Client: This site on a PadR family transcriptional regulator from Actinomycetes sets greasy side chains beside charged ones. How does a helical minibinder cover the first kind without stranding the second away from water?

The target sequence is: MPEPRRSVLAVAVLSMLAEEPMHAYRMQQLIKERHKDDVVNVSQRNSVYQTVQRLVRDGLAEVAATERADNRPERTSYRITATGRATLDEWLRTMLSTPAREYTEFPAALAFLPNLAPRDAAAALTARITRLEARAAALDAEIAQVRSFLPRLFAIESEYQQQVIAAELAYVRGIVEDLRTGEITWPSGD

The starting binder is: MTYEEQAKRLMAKFYRLVQEHGKDLLEEYDRILAQVKELLRADSKSRVISQIYSAIKMVTRRLKQ

Predicted complex (target, then binder):
């Protein structure tokens, strides 16, 4: 029997089912409503449903009820099992304690930067700065709004994202300046 | 008072009671959670009420363990 496969979406699903039993459609709504789609990829419409089916197959969740409401099509609610609660706890402990190797897009683009002319690289990075500044401002406002009615604990993942954006902004601003001044140049055979 | 304002008052009450009493008021926490659930039913699209409900439920669950 294969070991249960951990994924960020599986953690999110189990966390929601630990609150109360619910339909897969409701789980996807909650991820978006609670701004968790910044950390959980739900871009494919059926990815939550497929994850729930896998969790049921692995014994981490189970069918709670098949519900019928308001002449709507029959729906299935799911709930977390005791094994699912224990697995969620272990997964969170591992995710917090053991850094995963993550392969992200922007560092890859930087590794291949010489494929662009310097002015095109500088222009692209300058546009990136503007977009990151907008994201930072939106995140600052969101954190302030959440903190007006919830303790800091419930904004800690957003605080982390603030630090990441700030570090990237500082770095990219430095690169754009170094391209402007000539501290960074393309090898031209000199 | 809006449903969101009512939920925020319940969150503030809940947080204060947990700080002062810890596990000693579990029945009161369940009553607060039920009140927030009713507000969420009345204003089902509110992100504020949904986040408050989730926070209270999560803390209460941990206190019961």
């Amino acid at each position: 029997m294969p070991e249960p496969r951990r994924s960020v979406l599986a953690v999110a699903v189990l966390s929601m089912l630990a609150e109360e039993p619910m339909h897969a459609y409701r789980m996807q709504q909650l991820i978006k409503e609670r701004h968790k789609d910044d950390v959980v990829n739900v871009s494919q419409r059926n990815s939550v449903y497929q994850t729930v089916q896998r969790l049921v197959r692995d014994g981490l969740a189970e069918v709670a009820a098949t519900e019928r409401a308001d002449n709507r099509p029959e729906r299935t609610s799911y709930r977390i099992t005791a094994t699912g609660r224990a697995t969620l706890d272990e997964w969170l402990r591992t995710m917090l304690s053991t850094p995963a190797r993550e392969y992200t897009e922007f560092p890859a683009a930087l590794a291949f930067l010489p494929n662009l002319a310097p002015r095109d690289a500088a222009a692209a990075l300058t546009a990136r700065i503007t977009r990151l500044e907008a994201r930072a401002a939106a995140l600052d406002a969101e954190i302030a709004q959440v903190r007006s009615f919830l303790p800091r604990l419930f904004a800690i993942e957003s605080e982390y994202q603030q630090q990441v954006i700030a570090a990237e902004l500082a770095y990219v601003r430095g690169i754009v300046e170094d391209l402007r001044t000539g501290e960074i140049t393309w090898p031209s055979g000199d | 008072m809006t449903y969101e304002e009512q939920a925020k008052r319940l969150m503030a009450k809940f947080y204060r009671l947990v700080q002062e009493h810890g596990k000693d008021l579990l029945e009161e926490y369940d009553r607060i959670l039920a009140q927030v659930k009713e507000l969420l039913r009345a204003d089902s699209k509110s992100r504020v009420i949904s986040q408050i409900y989730s926070a209270i439920k999560m803390v209460t669950r941990r206190l019961k363990q």

Consultant: We can compare variants, each with the best design so far. All structures and binding outcomes here are computed, not measured.

Client: Binder Lys8 rests on target Phe149, and binder Ala55 on target Phe154. What would you expect from K8Q with A55T?

Consultant: Expect weaker binding, likely. No reliable bound structure emerges, so contacts cannot explain the loss, and neither substitution can be blamed alone.

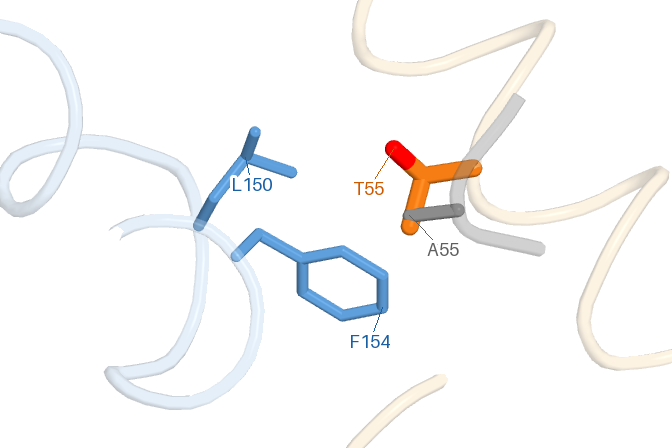
A55T near target Leu150 and Phe154, with the old side chain gray, the new one orange and target residues blue. Throughout, dashed lines are the polar contacts of just the one model drawn; the discussion ignores those that don't recur across predictions.

Client: Binder Tyr53 hydrogen-bonds to target Glu20. Estimate whether Y53H improves, impairs or maintains binding.

Consultant: It likely maintains predicted binding. His53 finds no lasting partner, and binder Lys37 loses its salt bridge to target Glu20. Those links may add little because water competes for them.

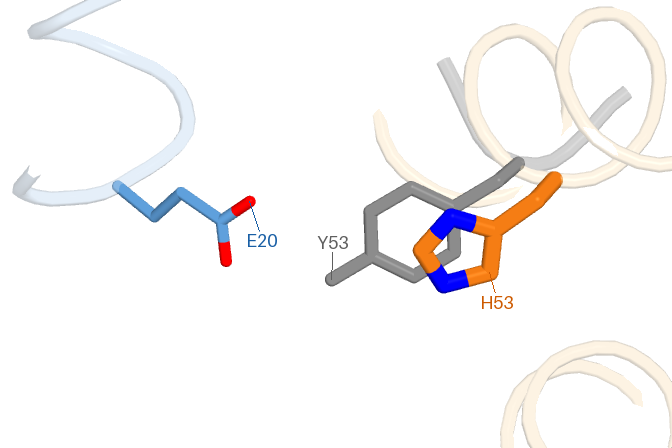
Y53H beside target Glu20.

Client: How does binding shift, if at all, with A55V, where the binder's alanine meets target Phe154?

Consultant: It isn't predicted to shift. Valine touches target Leu150 as well as Phe154, and binder Met58 reaches Phe154 too, but some polar links to target Glu19 and Glu20 disappear. The gains and losses may cancel.

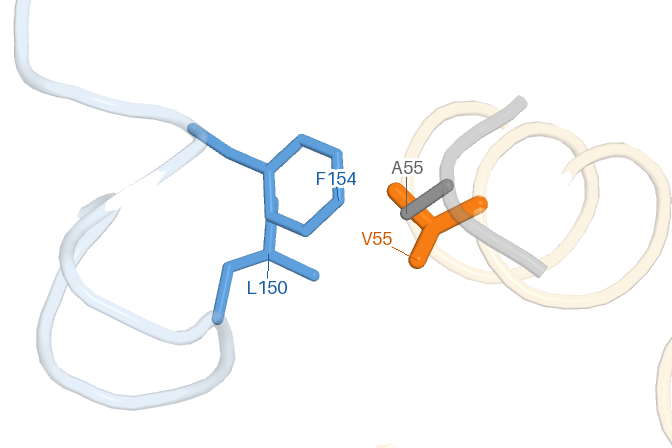
A55V with target Leu150 and Phe154.

Client: Back at the binder positions facing target Phe149 and Phe154, would K8M with A55M tighten or loosen the grip?

Consultant: Loosen it greatly, the prediction says, leaving no trustworthy complex. Methionine may be too long for position 55, though losing the lysine could also matter.

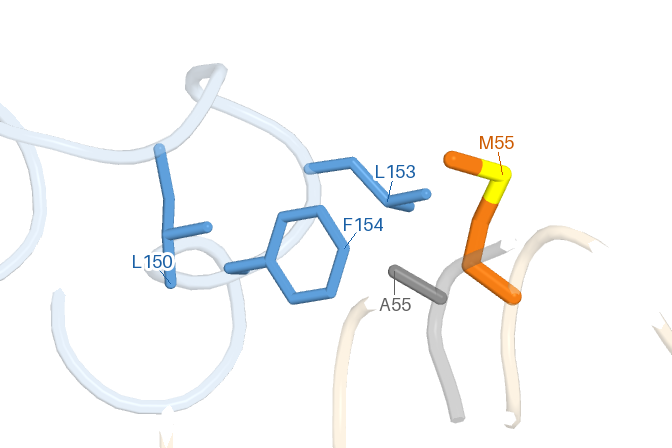
A55M among target Leu150, Leu153 and Phe154.

Client: Binder Val48 also lies against target Phe149. Does V48F weaken binding?

Consultant: Yes, it is predicted to. The binder's placement becomes uncertain, perhaps because the ring crowds a space that suits valine. The starting binder remains the best design so far.

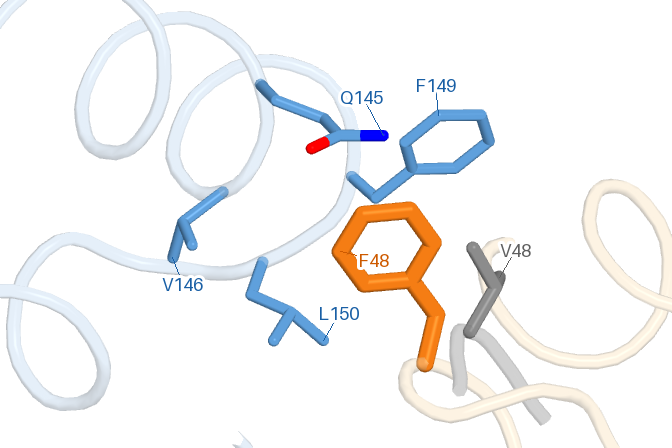
V48F with target Gln145, Val146, Phe149 and Leu150.

Client: Tyr15, on the binder's first helix, touches target Pro151. What would you expect from Y15W?

Consultant: Expect stronger binding, probably. Tryptophan keeps the proline contact, and binder Met58 gains one with target Phe154, although binder Lys37 loses its salt bridge. Proline rings sit well on aromatic faces, and the broader indole may cover this one better. This variant becomes the best design so far.

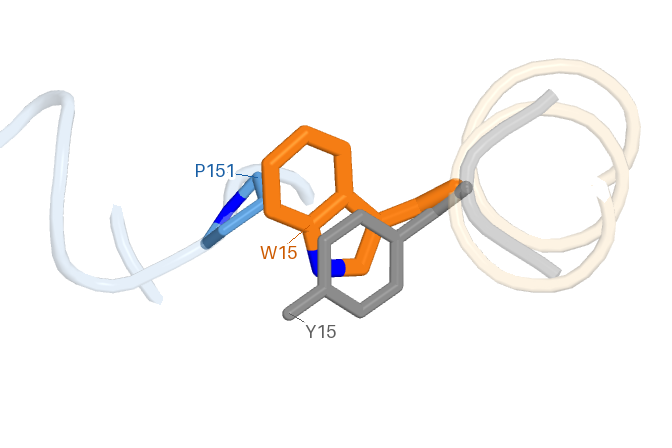
Y15W beside target Pro151.

Client: Binder Met11 lies on target Leu150 and Pro151. Binder Arg61 touches target Ala18 and hydrogen-bonds to its backbone, close to target Arg85. What is your estimate for M11R with R61D?

Consultant: The pair likely impairs modelled binding. There is no dependable arrangement to inspect. Putting a charge against nonpolar residues at position 11 is a plausible cost, but the aspartate's effect isn't separated from it.

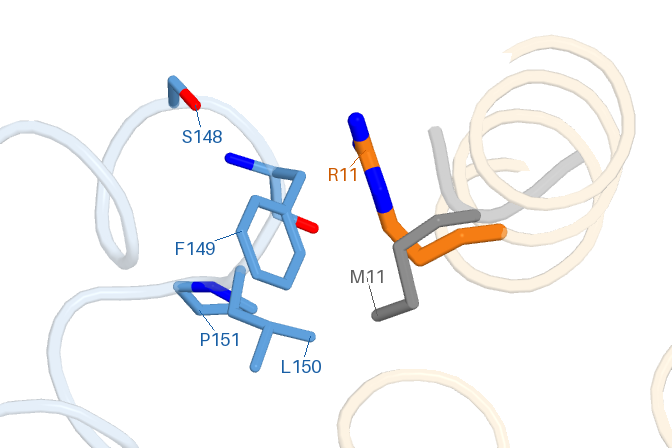
M11R near target Ser148, Phe149, Leu150 and Pro151.

Client: Can you tell me how binding shifts with V48T, replacing the binder valine against target Phe149?

Consultant: Computed binding stays about level. Threonine has nearly valine's shape and still meets Phe149, suggesting that fit matters more here than a purely greasy surface. We keep valine.

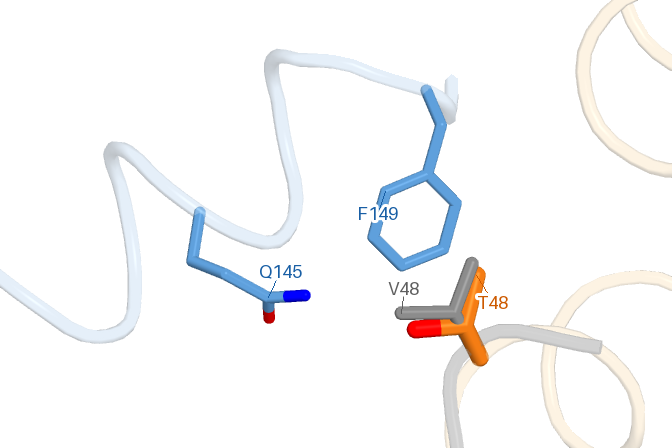
V48T with target Gln145 and Phe149.

Client: Gln51, on the binder's third helix, leans on target Phe149. Would Q51M tighten or loosen the grip?

Consultant: Tighten it, by a large predicted margin. Methionine contacts target Arg34, Phe149 and Leu150. Binder Arg47 also gains a salt bridge to target Glu142 and a hydrogen bond to target Gln145, while binder Met58 leaves target Phe154. A flexible nonpolar chain probably suits this spot better than an amide, which is costly to strip of water. Q51M is carried forward with Y15W.

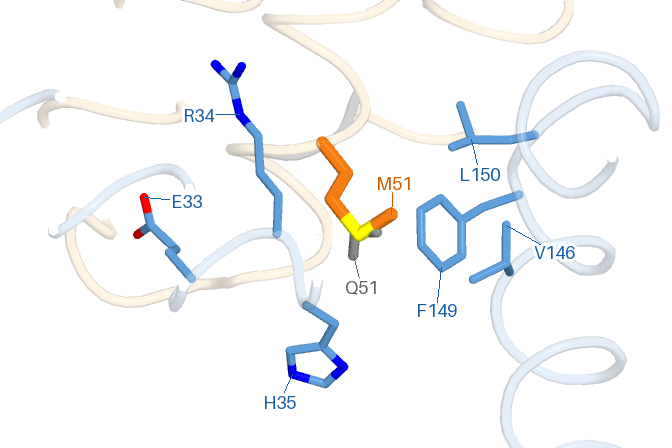
Q51M among target Glu33, Arg34, His35, Val146, Phe149 and Leu150.

Client: Does M11W, where the binder's methionine covers target Leu150 and Pro151, weaken binding?

Consultant: Yes, predicted binding falls sharply. No convincing complex remains, so I can only infer that a rigid, bulky ring cannot fit where methionine bends into place.

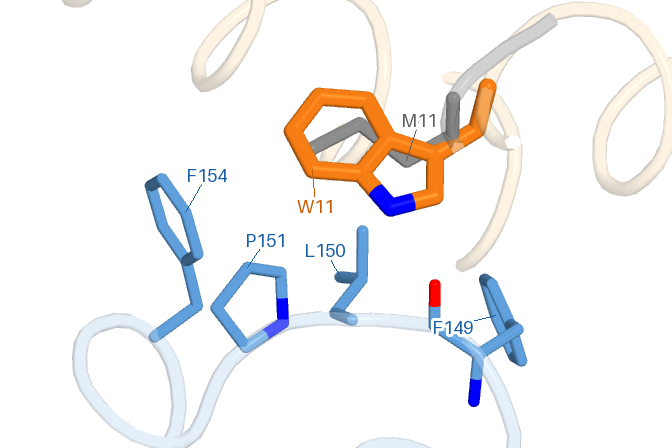
M11W with target Phe149, Leu150, Pro151 and Phe154.

Client: Binder Ser50 only grazes target Glu33 and Arg34, and binder Val59 just reaches target Phe154. What would you expect from S50H with V59Y?

Consultant: Expect weaker binding, likely. His50 hydrogen-bonds to target Glu33, and Tyr59 meets target Pro151 and Phe154. However, binder Ser54 and Lys57 lose contacts with target Glu19, as does binder Arg61 with target Ala18. The added bulk may nudge the helix away, though either substitution could be responsible.

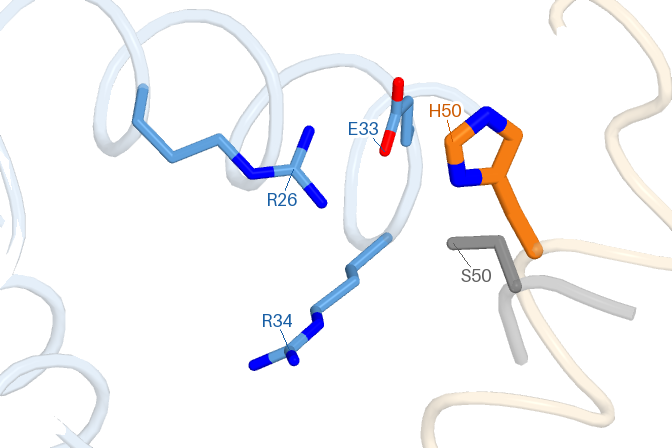
S50H near target Arg26, Glu33 and Arg34.

Client: Leu33, on the binder's second helix, has no consistent target contact, while binder Arg61 touches target Ala18 near target Arg85. Estimate the effect of L33A with R61E.

Consultant: It likely improves predicted binding. Ala33 still has no regular partner, Glu61 rests against target Glu19, and binder Lys57 gains a hydrogen bond to that residue's backbone. Relieving repulsion from target Arg85 is a reasonable explanation, but neither substitution is tried alone. Both join the best design so far.

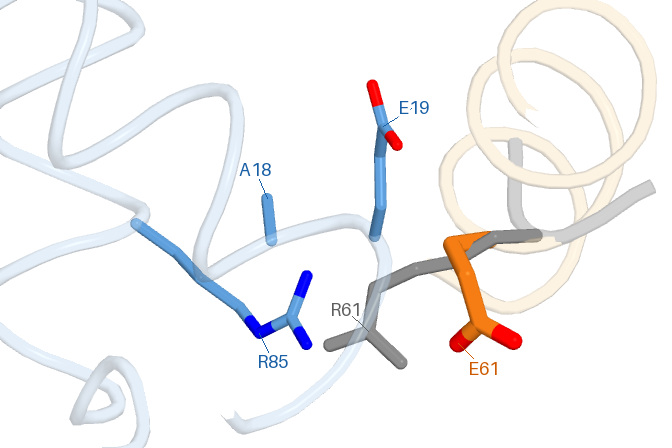
R61E with target Ala18, Glu19 and Arg85.

Client: Binder Arg47 now touches target His35 and pairs with target Glu142, and binder Ala55 still meets target Phe154. How does binding shift with R47P plus A55M?

Consultant: It shifts far downward in the prediction. Pro47 only brushes target Glu33. Met55 contacts target Leu150 and Phe154, while binder Met51 loses target Val146 and Leu150. The new methionine may displace Met51, and proline may disturb its helix. Both variants containing A55M fare very poorly, but neither isolates it.

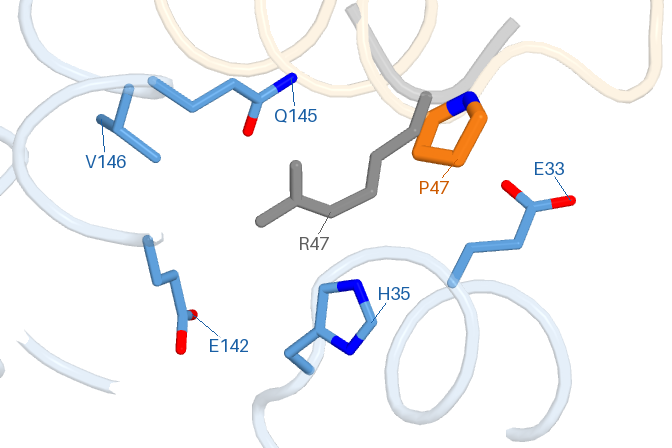
R47P near target Glu33, His35, Glu142, Gln145 and Val146.

Client: Would R47S alone, replacing that same partner of target His35 and Glu142, tighten or loosen the grip?

Consultant: Neither, going by the prediction. Serine hardly reaches target Glu33 and His35, the salt bridge goes, and binder Met51 loses target Leu150. The arginine seems dispensable, so its loss alone probably doesn't explain the previous variant. With no gain, Arg47 stays.

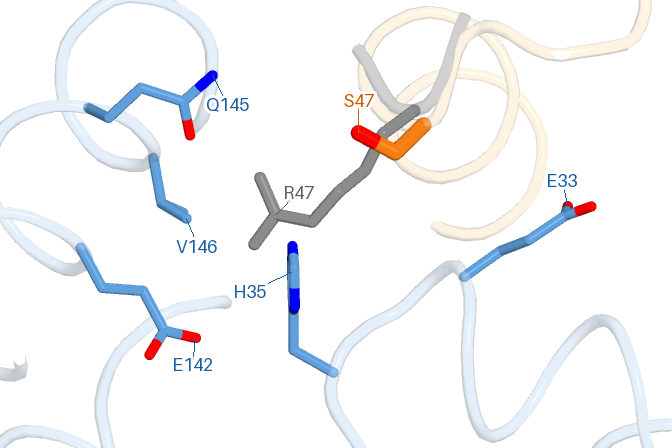
R47S near target Glu33, His35, Glu142, Gln145 and Val146.

Client: Binder Ser54 hydrogen-bonds to target Glu19 and Arg34. Does S54R weaken binding?

Consultant: Yes, it is expected to. Arginine forms salt bridges with target Glu19 and Glu20 and touches target Leu30, but brings its charge close to target Arg34. Binder Lys57 also loses its hydrogen bond to the target backbone. Repulsion and crowding may outweigh the new bridges.

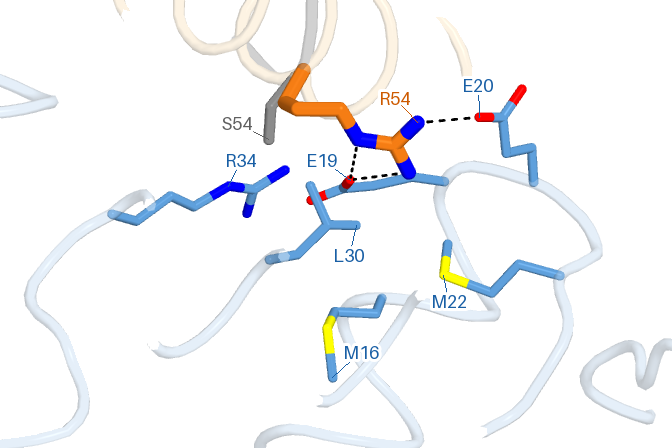
S54R among target Met16, Glu19, Glu20, Met22, Leu30 and Arg34.

Client: Which design comes out best overall?

Consultant: The one carrying Y15W, L33A, Q51M and R61E. It is predicted to bind far better than the start, with a confidently modelled interface.

Its sequence is: MTYEEQAKRLMAKFWRLVQEHGKDLLEEYDRIAAQVKELLRADSKSRVISMIYSAIKMVTERLKQ

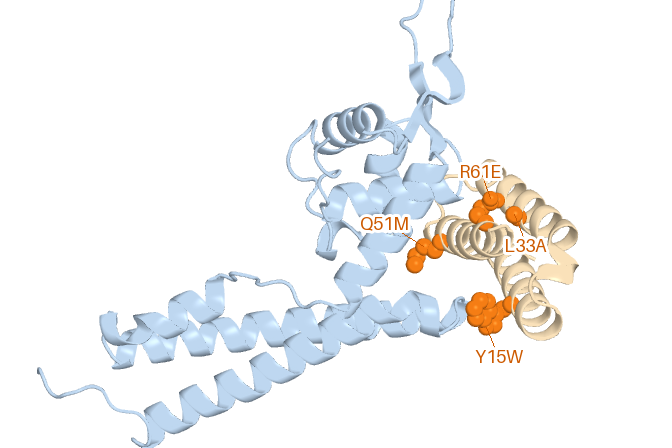
The final complex, with the target pale blue, the binder pale orange and side chains that differ from the start as orange spheres.

Client: So what does this target want from a binder?

Consultant: The predictions favor well-fitted nonpolar cover for target Phe149, Leu150, Pro151 and Phe154. On the binder, that means flexible methionines at 51 and 11, a broad aromatic ring at 15, and compact residues at 48 and 55, with Lys8 and Ile52 also lying against the patch.

On the charged side, they favor a small hydrogen-bonding residue at binder position 54, between target Glu19 and Arg34, and possibly glutamate over arginine at 61. Binder Arg47 and Tyr53 appear replaceable. They disfavor large rings at 11 or 48, arginine at 54 and, less certainly, a charge at 11 or a long chain at 55. Extra contacts offer no assured gain when they come with crowding or like charges.